The target was PurS, a subunit of phosphoribosylformylglycinamidine synthase from Bacteroidota.

Target sequence: MQFEVEVNVMPQRALLDPQGRAVKNTLQQAGYQGVVDVRIGKHIVLSLEANSEDEARQQVNTLCAKVLSNPVMEGFEYSIKAL

Starting nanobody, numbered sequentially along the chain: QVQLQESGGGLVQAGGSLRLSCAASGSTSSIIAMGWYRQAPGKEREFVAGINLDDKTLYADSVKGRFTISRDNDTVYLQMNSLKPEDTAVYYCAALAIVEGPRVRTQAYWGQGTQVTVSS

Backbone model:
Amino acid sequence: MQFEVEVNVMPQRALLDPQGRAVKNTLQQAGYQGVVDVRIGKHIVLSLEANSEDEARQQVNTLCAKVLSNPVMEGFEYSIKAL
Amino acid sequence: QVQLQESGGGLVQAGGSLRLSCAASGSTSSIIAMGWYRQAPGKEREFVAGINLDDKTLYADSVKGRFTISRDNDTVYLQMNSLKPEDTAVYYCAALAIVEGPRVRTQAYWGQGTQVTVSS
Repeated sequence: MQFEVEVNVMPQRALLDPQGRAVKNTLQQAGYQGVVDVRIGKHIVLSLEANSEDEARQQVNTLCAKVLSNPVMEGFEYSIKAL
Repeated sequence: QVQLQESGGGLVQAGGSLRLSCAASGSTSSIIAMGWYRQAPGKEREFVAGINLDDKTLYADSVKGRFTISRDNDTVYLQMNSLKPEDTAVYYCAALAIVEGPRVRTQAYWGQGTQVTVSS
């Protein structure tokens, strides 16, 4: 079976986000002083083959935790559907 | 549900050492990373050190070489050596766990925090 997976990876809410801070500073220097916070993440779409949805979810959990994110610094969410 | 219990904070002179501990309980099989964060008054909470399921570690530049994170099952430790006054903060243990649902997501769980004070 083939599955489509949409993953969002974001810096953890309570943490410093260097990329988001850099963008915030640039926006404020450009005159957008009302911008108080910027958070930057990744949106990842992938497809995979698995024998069942449960097997696919186990594989996606592993991919997200070990490869697609750094769970020390980031959280993720995903949805999965059969194709 | 994950609960975190911290211990080991206190007052120490500069150059000294402390060891923090954090025990996780509850749904610990869903945990994919644990770590330590700190917040000084008037500053944003910042990352200190973290460890994942493969025992791969990551450290903030400001503590690298002085702090060591380790894990024994559902307990993480932070060995803090060569402490400086700038290390003074409330130290929080955190765990990131997978939560099942229509969209699978991660959820952060936080301890109550333990005060570390480094006097000069």

All structures and effects on binding described here were computed, not measured in an experiment.

The first step, R103K in the binder's CDR3, ranked about level with the starting design, which remained the reference. Arginine had formed a salt bridge with target E77 and a hydrogen bond to S79, while resting against Y78 and S79. Lysine kept the packing but neither polar bond, suggesting that those bonds contributed little.

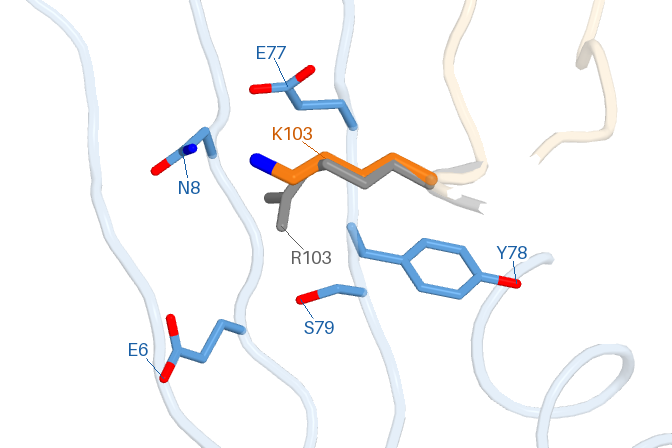
R103K beside target E77, Y78 and S79, with the old side chain gray, the new one orange and target residues blue. In every panel, a dashed line is a polar contact in that particular model; the text goes by what most predictions agree on, which may be fewer bonds.

G50E, in CDR2, underperformed in silico and was dropped. Glycine had only grazed target V72, whereas glutamate lay against P71 and V72 and hydrogen-bonded to the V72 backbone. However, binder I32 lost P71, and binder A33 lost both P71 and V72. A charged side chain wedged against this nonpolar loop probably cost more than its new contacts repaid.

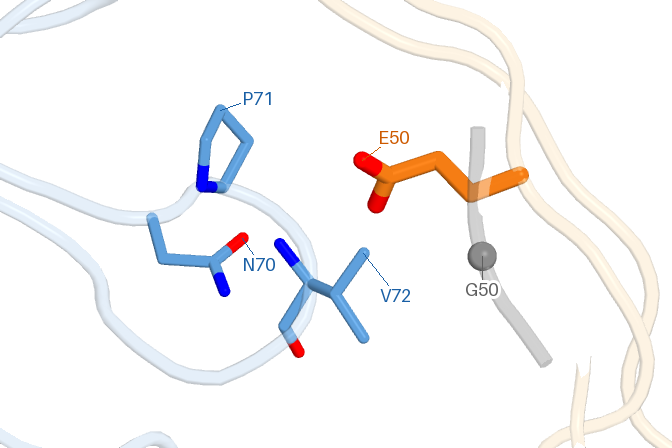
G50E with target N70, P71 and V72.

R103A was predicted to be tolerated, leaving the reference unchanged. Alanine merely touched target E77, giving up the salt bridge and the contacts with Y78 and S79, while binder T106 picked up G75. Even most of the arginine side chain seemed dispensable.

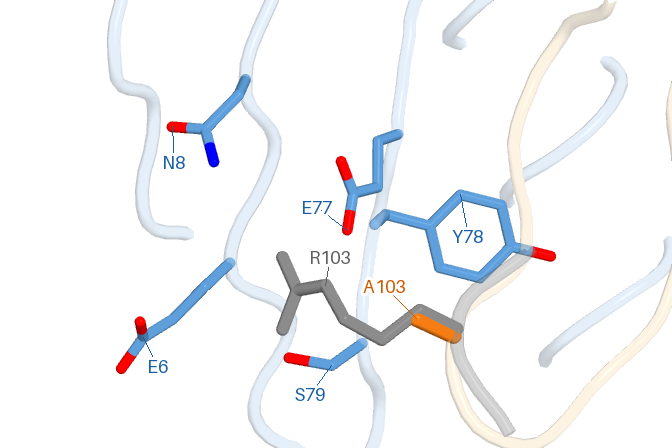
R103A near target E77, Y78 and S79.

The combination N52W+V104W+T106E ranked far lower and was discarded. In CDR2, N52 had just brushed target V72. In CDR3, V104 and T106 had made backbone hydrogen bonds with target Y78 and F76, respectively, much as neighboring strands pair in a sheet. The variant could not be placed reliably on the target. Added bulk or charge may have disrupted the pairing, but no single mutation could be blamed.

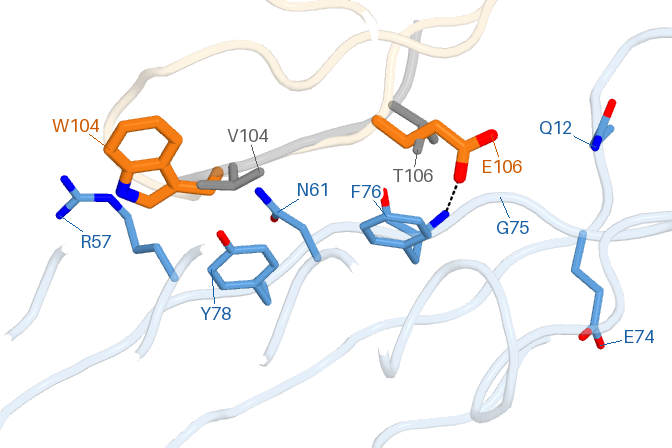
V104W+T106E with target G75, F76 and Y78.

For I32F, in CDR1, the predicted effect was negative, so isoleucine stayed. It had nestled among target A65, P71 and F76, and phenylalanine held on to only A65 and F76. Nearby contacts shifted too: binder A33 lost P71 and binder F47 and L58 lost V72, although N52, L58 and L96 gained new partners along the same target loop. The rigid ring probably fitted this site less well than a branched chain.

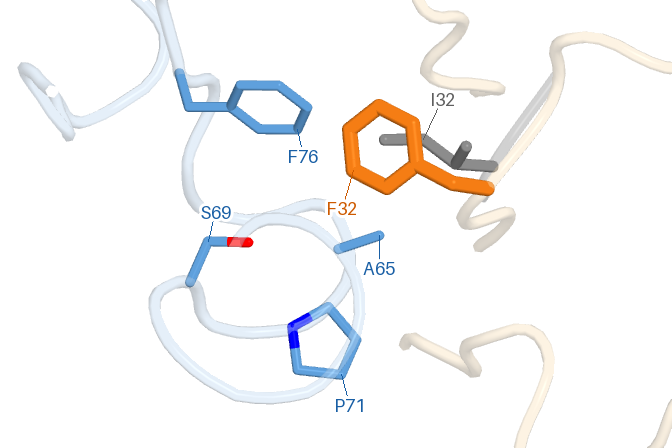
I32F among target A65, P71 and F76.

T106L outperformed the starting design in silico and became the reference. Threonine had packed on target F76 and offered a side-chain hydrogen bond to its backbone. Leucine gave up that bond but preserved the backbone pairing and reached across P71, G75 and F76, plausibly filling the space more completely. Elsewhere, binder E44, R45 and L96 gained target L16, L15 and V72, respectively, while I32 lost F76 and A33 lost P71 and V72. The benefit may therefore have included a small resettling of the interface.

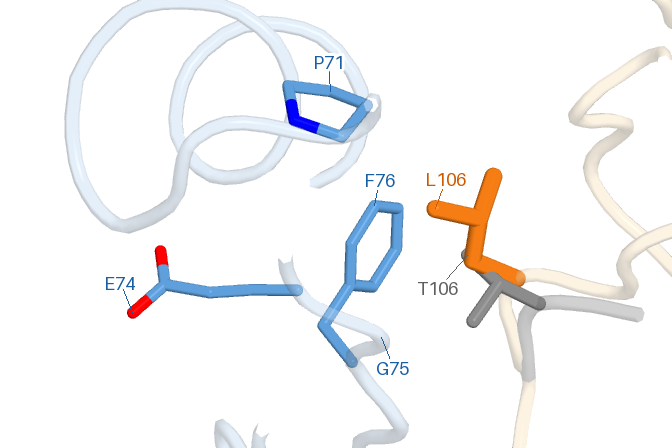
T106L against target P71, G75 and F76.

I32F, now on the L106 background, was predicted to be severely damaging and was not kept. Isoleucine had contacted target A65 and P71, and phenylalanine retained only A65. On both backgrounds the ring lost P71, which pointed to a poor match in shape.

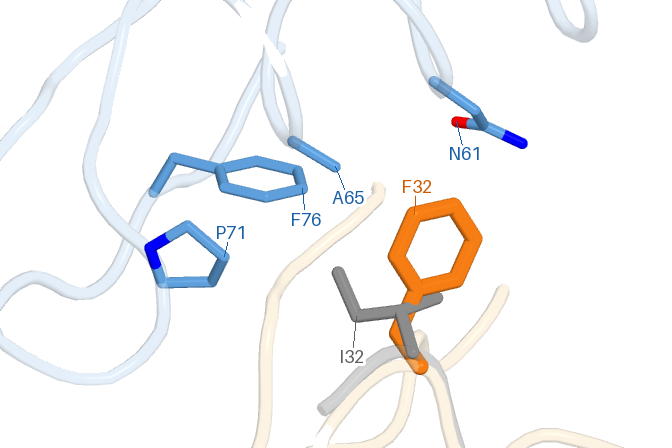
I32F with target A65, P71 and F76.

R103T made no appreciable difference to the ranking, and arginine was retained. Threonine replaced the salt bridge to target E77 with a hydrogen bond and still touched E77 and Y78, but no longer S79. Position 103 again appeared undemanding.

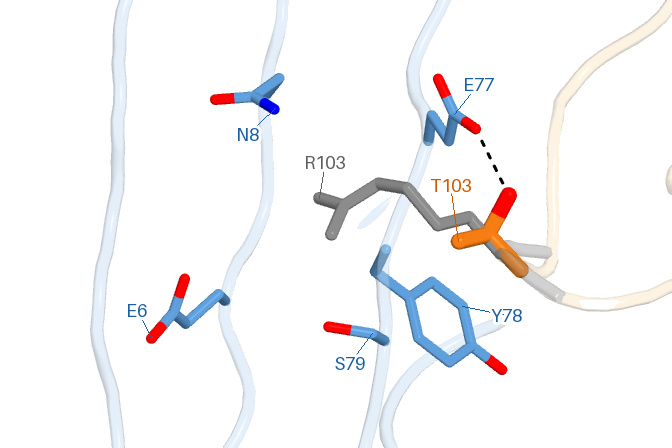
R103T alongside target E77, Y78 and S79.

L106F underperformed by a wide margin in silico and was set aside. Leucine had fitted against target P71, G75 and F76, but with phenylalanine no dependable binding arrangement emerged. The space that accepted threonine and leucine may have been too tight for an aromatic ring.

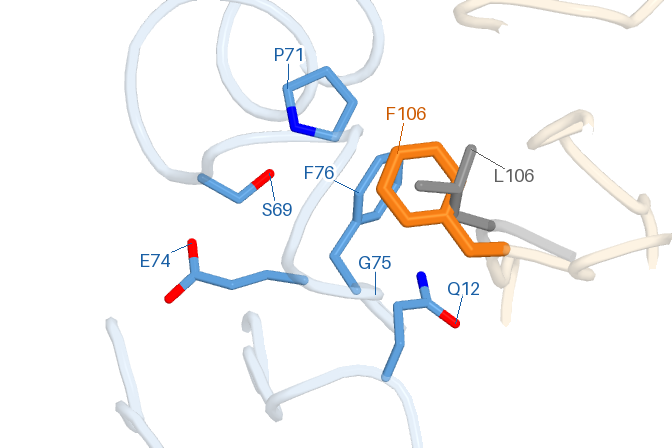
L106F with target P71, E74, G75 and F76.

The predicted effect of L96Y+R103N+V104F, all in CDR3, was strongly negative, and none was carried forward. L96 had leaned on target V72, R103 on E77 through S79, and V104 on Y78. The variant's position on the target was too uncertain to read new contacts. Given the tolerance at 103, the aromatic substitutions were the likelier culprits, though neither was tested alone.

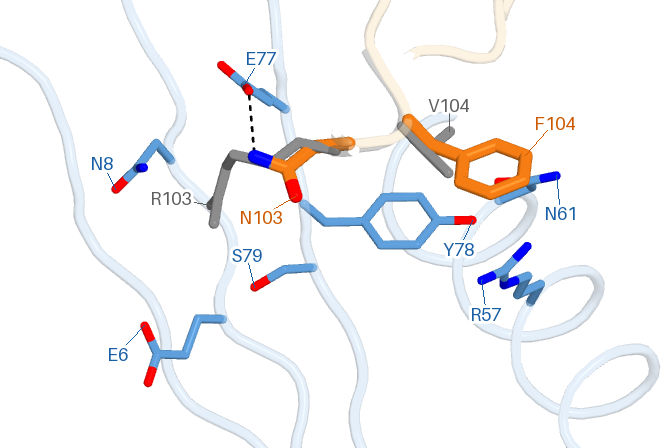
R103N+V104F near target E77, Y78 and S79.

I32L+V104R+R105Y ranked far below the reference and was rejected. It altered the binder's contacts with target A65 and P71 at position 32, with Y78 at 104 and with E77 at 105, and yielded no trustworthy model of the complex. Like the earlier failed combinations, it replaced V104 with something larger, a suggestive pattern that fell short of proof.

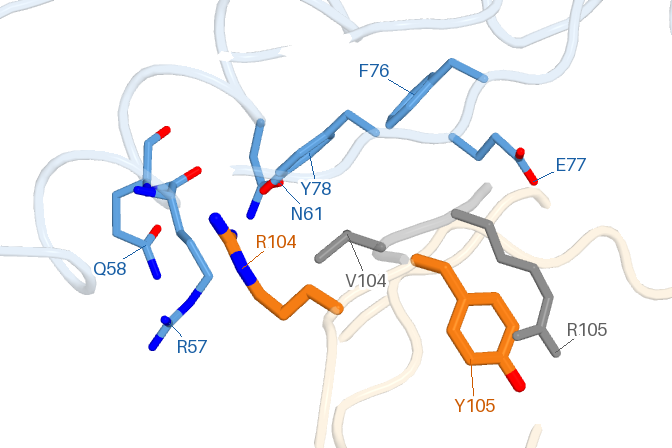
V104R+R105Y laid onto the earlier design's pose, with target F76, E77 and Y78.

L58I, in CDR2, performed on a par with the reference in silico and was not adopted. Leucine had only skimmed target N70, V72 and M73, and isoleucine skimmed N70 and V72. Binder R45 also lost target L15. Exchanging similar side chains at so loose a contact apparently mattered little.

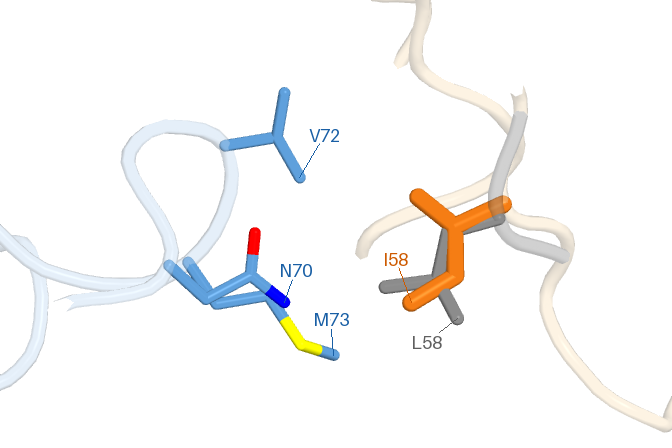
L58I next to target N70, V72 and M73.

The predicted effect of M34Q, in CDR1, was neutral, and methionine stayed. Both side chains made only marginal contact with target V72, so the added polarity probably had little opportunity to affect the interface.

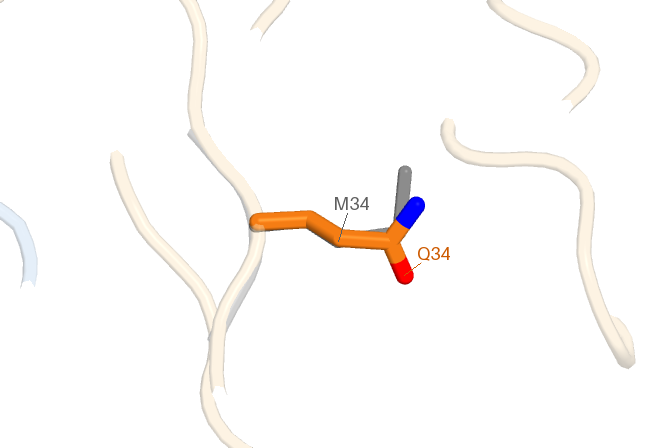
M34Q, with no target residue close enough to be drawn.

R103G+R105K+L106P was predicted to be highly damaging and went no further. The original residues had run along the target strand from G75 to S79, and the variant found no convincing placement. Proline lacks the backbone NH used in strand pairing, so it may have broken the link to target F76, while glycine may have loosened CDR3. Their effects could not be separated from each other or from R105K.

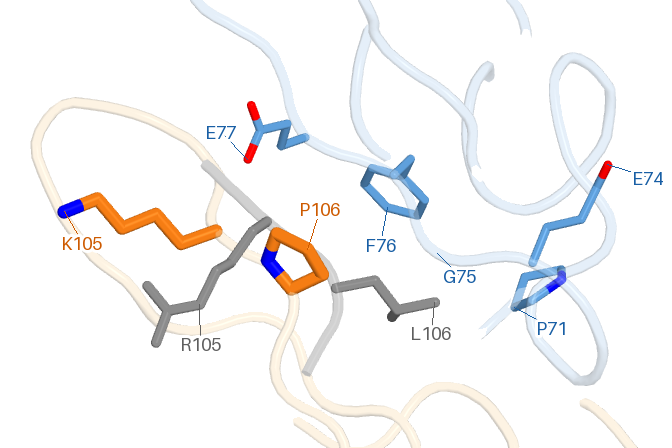
R105K+L106P laid onto the earlier design's pose, with target G75, F76 and E77.

L96F ranked higher and took over as the reference. Leucine had packed on target V72, and phenylalanine kept that contact while extending to Q12, although binder R45 lost L15. Unlike positions 32 and 106, this site seemed to have room for a ring, which probably covered more target surface.

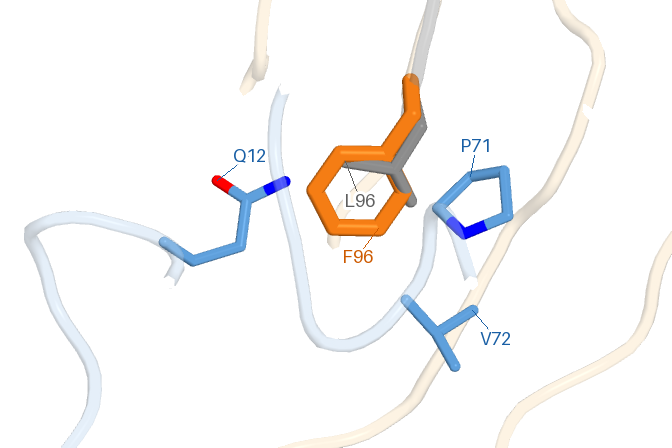
L96F with target Q12, P71 and V72.

L58E+I98L+L106Q was predicted to be tolerated, without displacing the reference. Binder E58 turned a glancing contact into a hydrogen bond with target N70, and L98 packed on N61 and F76 as isoleucine had. Q106 kept leucine's contacts and added hydrogen bonds to the backbone of target P71 and E74. Contact with P71 also passed from binder I32 to A33. The new polar bonds brought no net gain.

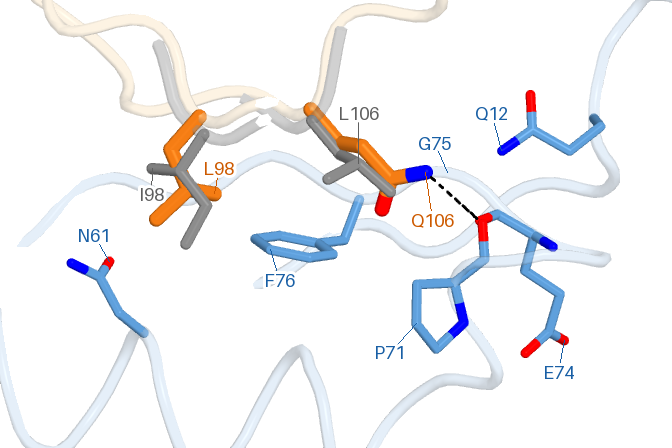
I98L+L106Q with target N61, P71, E74 and F76.

L106Q alone also ranked level with the reference, so leucine remained. Glutamine again packed on target P71, G75 and F76, preserved the strand pairing and bonded to the P71 and E74 backbone, while binder A33 regained P71. Burying an amide means stripping away its water, and these hydrogen bonds may have just covered that cost.

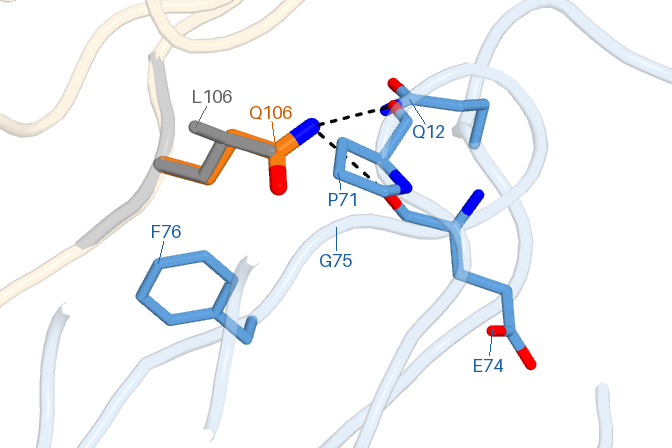
L106Q against target P71, E74, G75 and F76.

N52K+L58Q+L106Q was predicted to be advantageous and became the reference. N52 had lacked a stable target partner, whereas lysine lay against P71, presumably through its nonpolar stem. Binder Q58 replaced leucine's faint contacts with a hydrogen bond to target N70, and Q106 repeated its packing and backbone bonds. Binder A33 regained P71, while D54 lost its salt bridge with target K66. Because L106Q alone had been neutral, the gain probably involved the CDR2 mutations, singly, together or in concert with Q106.

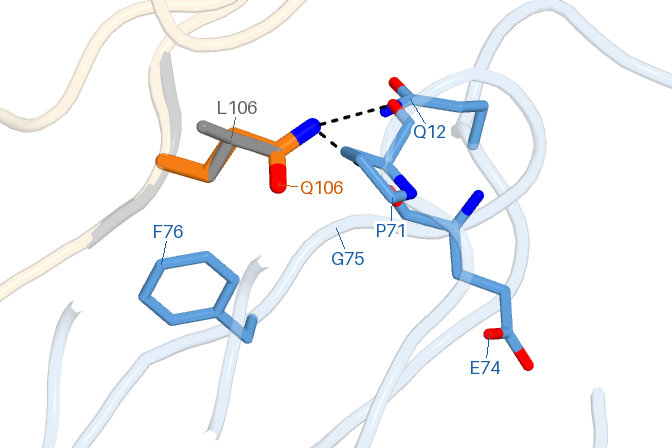
L106Q, as part of the combined variant, with target P71, E74, G75 and F76.

This design was the best overall and ranked far above the start, with a confidently predicted interface. It differed from the starting nanobody by N52K+L58Q+L96F+T106Q.

Final sequence: QVQLQESGGGLVQAGGSLRLSCAASGSTSSIIAMGWYRQAPGKEREFVAGIKLDDKTQYADSVKGRFTISRDNDTVYLQMNSLKPEDTAVYYCAAFAIVEGPRVRQQAYWGQGTQVTVSS

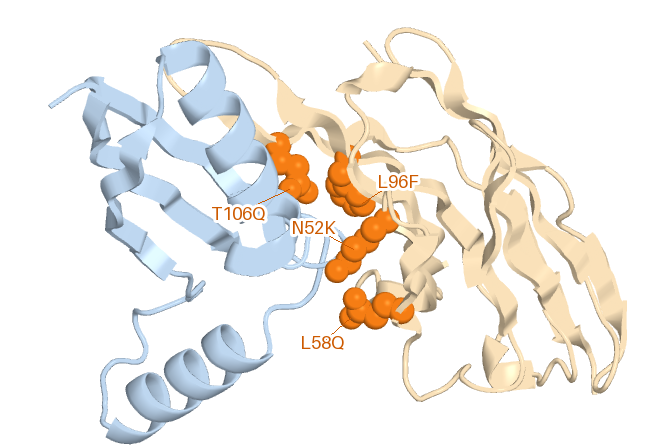
The whole final complex, with the target pale blue, the binder pale orange and side chains that differ from the start as orange spheres.

Taken together, the predictions favored a binder that paired its CDR3 backbone with the target strand at F76 and Y78 and packed around the neighboring P71–M73 loop. Binder positions 104 and 106 carried the pairing. Position 106 suited leucine or glutamine, which both reached target P71 and G75, and valine was the safest choice at 104, although its replacements were only tested in combinations.

Around that core, the favored side chains were isoleucine at binder position 32 against target A65, P71 and F76, phenylalanine at 96 against Q12 and V72, and an aliphatic residue at 98 against N61 and F76. Lysine at 52 and glutamine at 58 were favored as part of a set, contacting target P71 and N70. Binder framework residues Y37, E44, F47 and W110 covered target A14 through L16, V72 and M73, and binder E44 and E100 formed salt bridges with target R21 and R57, but none of these was varied. Binder position 103 accepted several side chains despite its salt bridge, and the conservative or peripheral changes L58I and M34Q made little difference.

The predictions argued against phenylalanine at binder positions 32 and 106 and glutamate in place of G50. With less certainty, they also disfavored large residues at 104 and proline or glutamate at 106. Extra bulk was favored where there seemed to be room for it, and a new hydrogen bond was no guarantee of stronger predicted binding.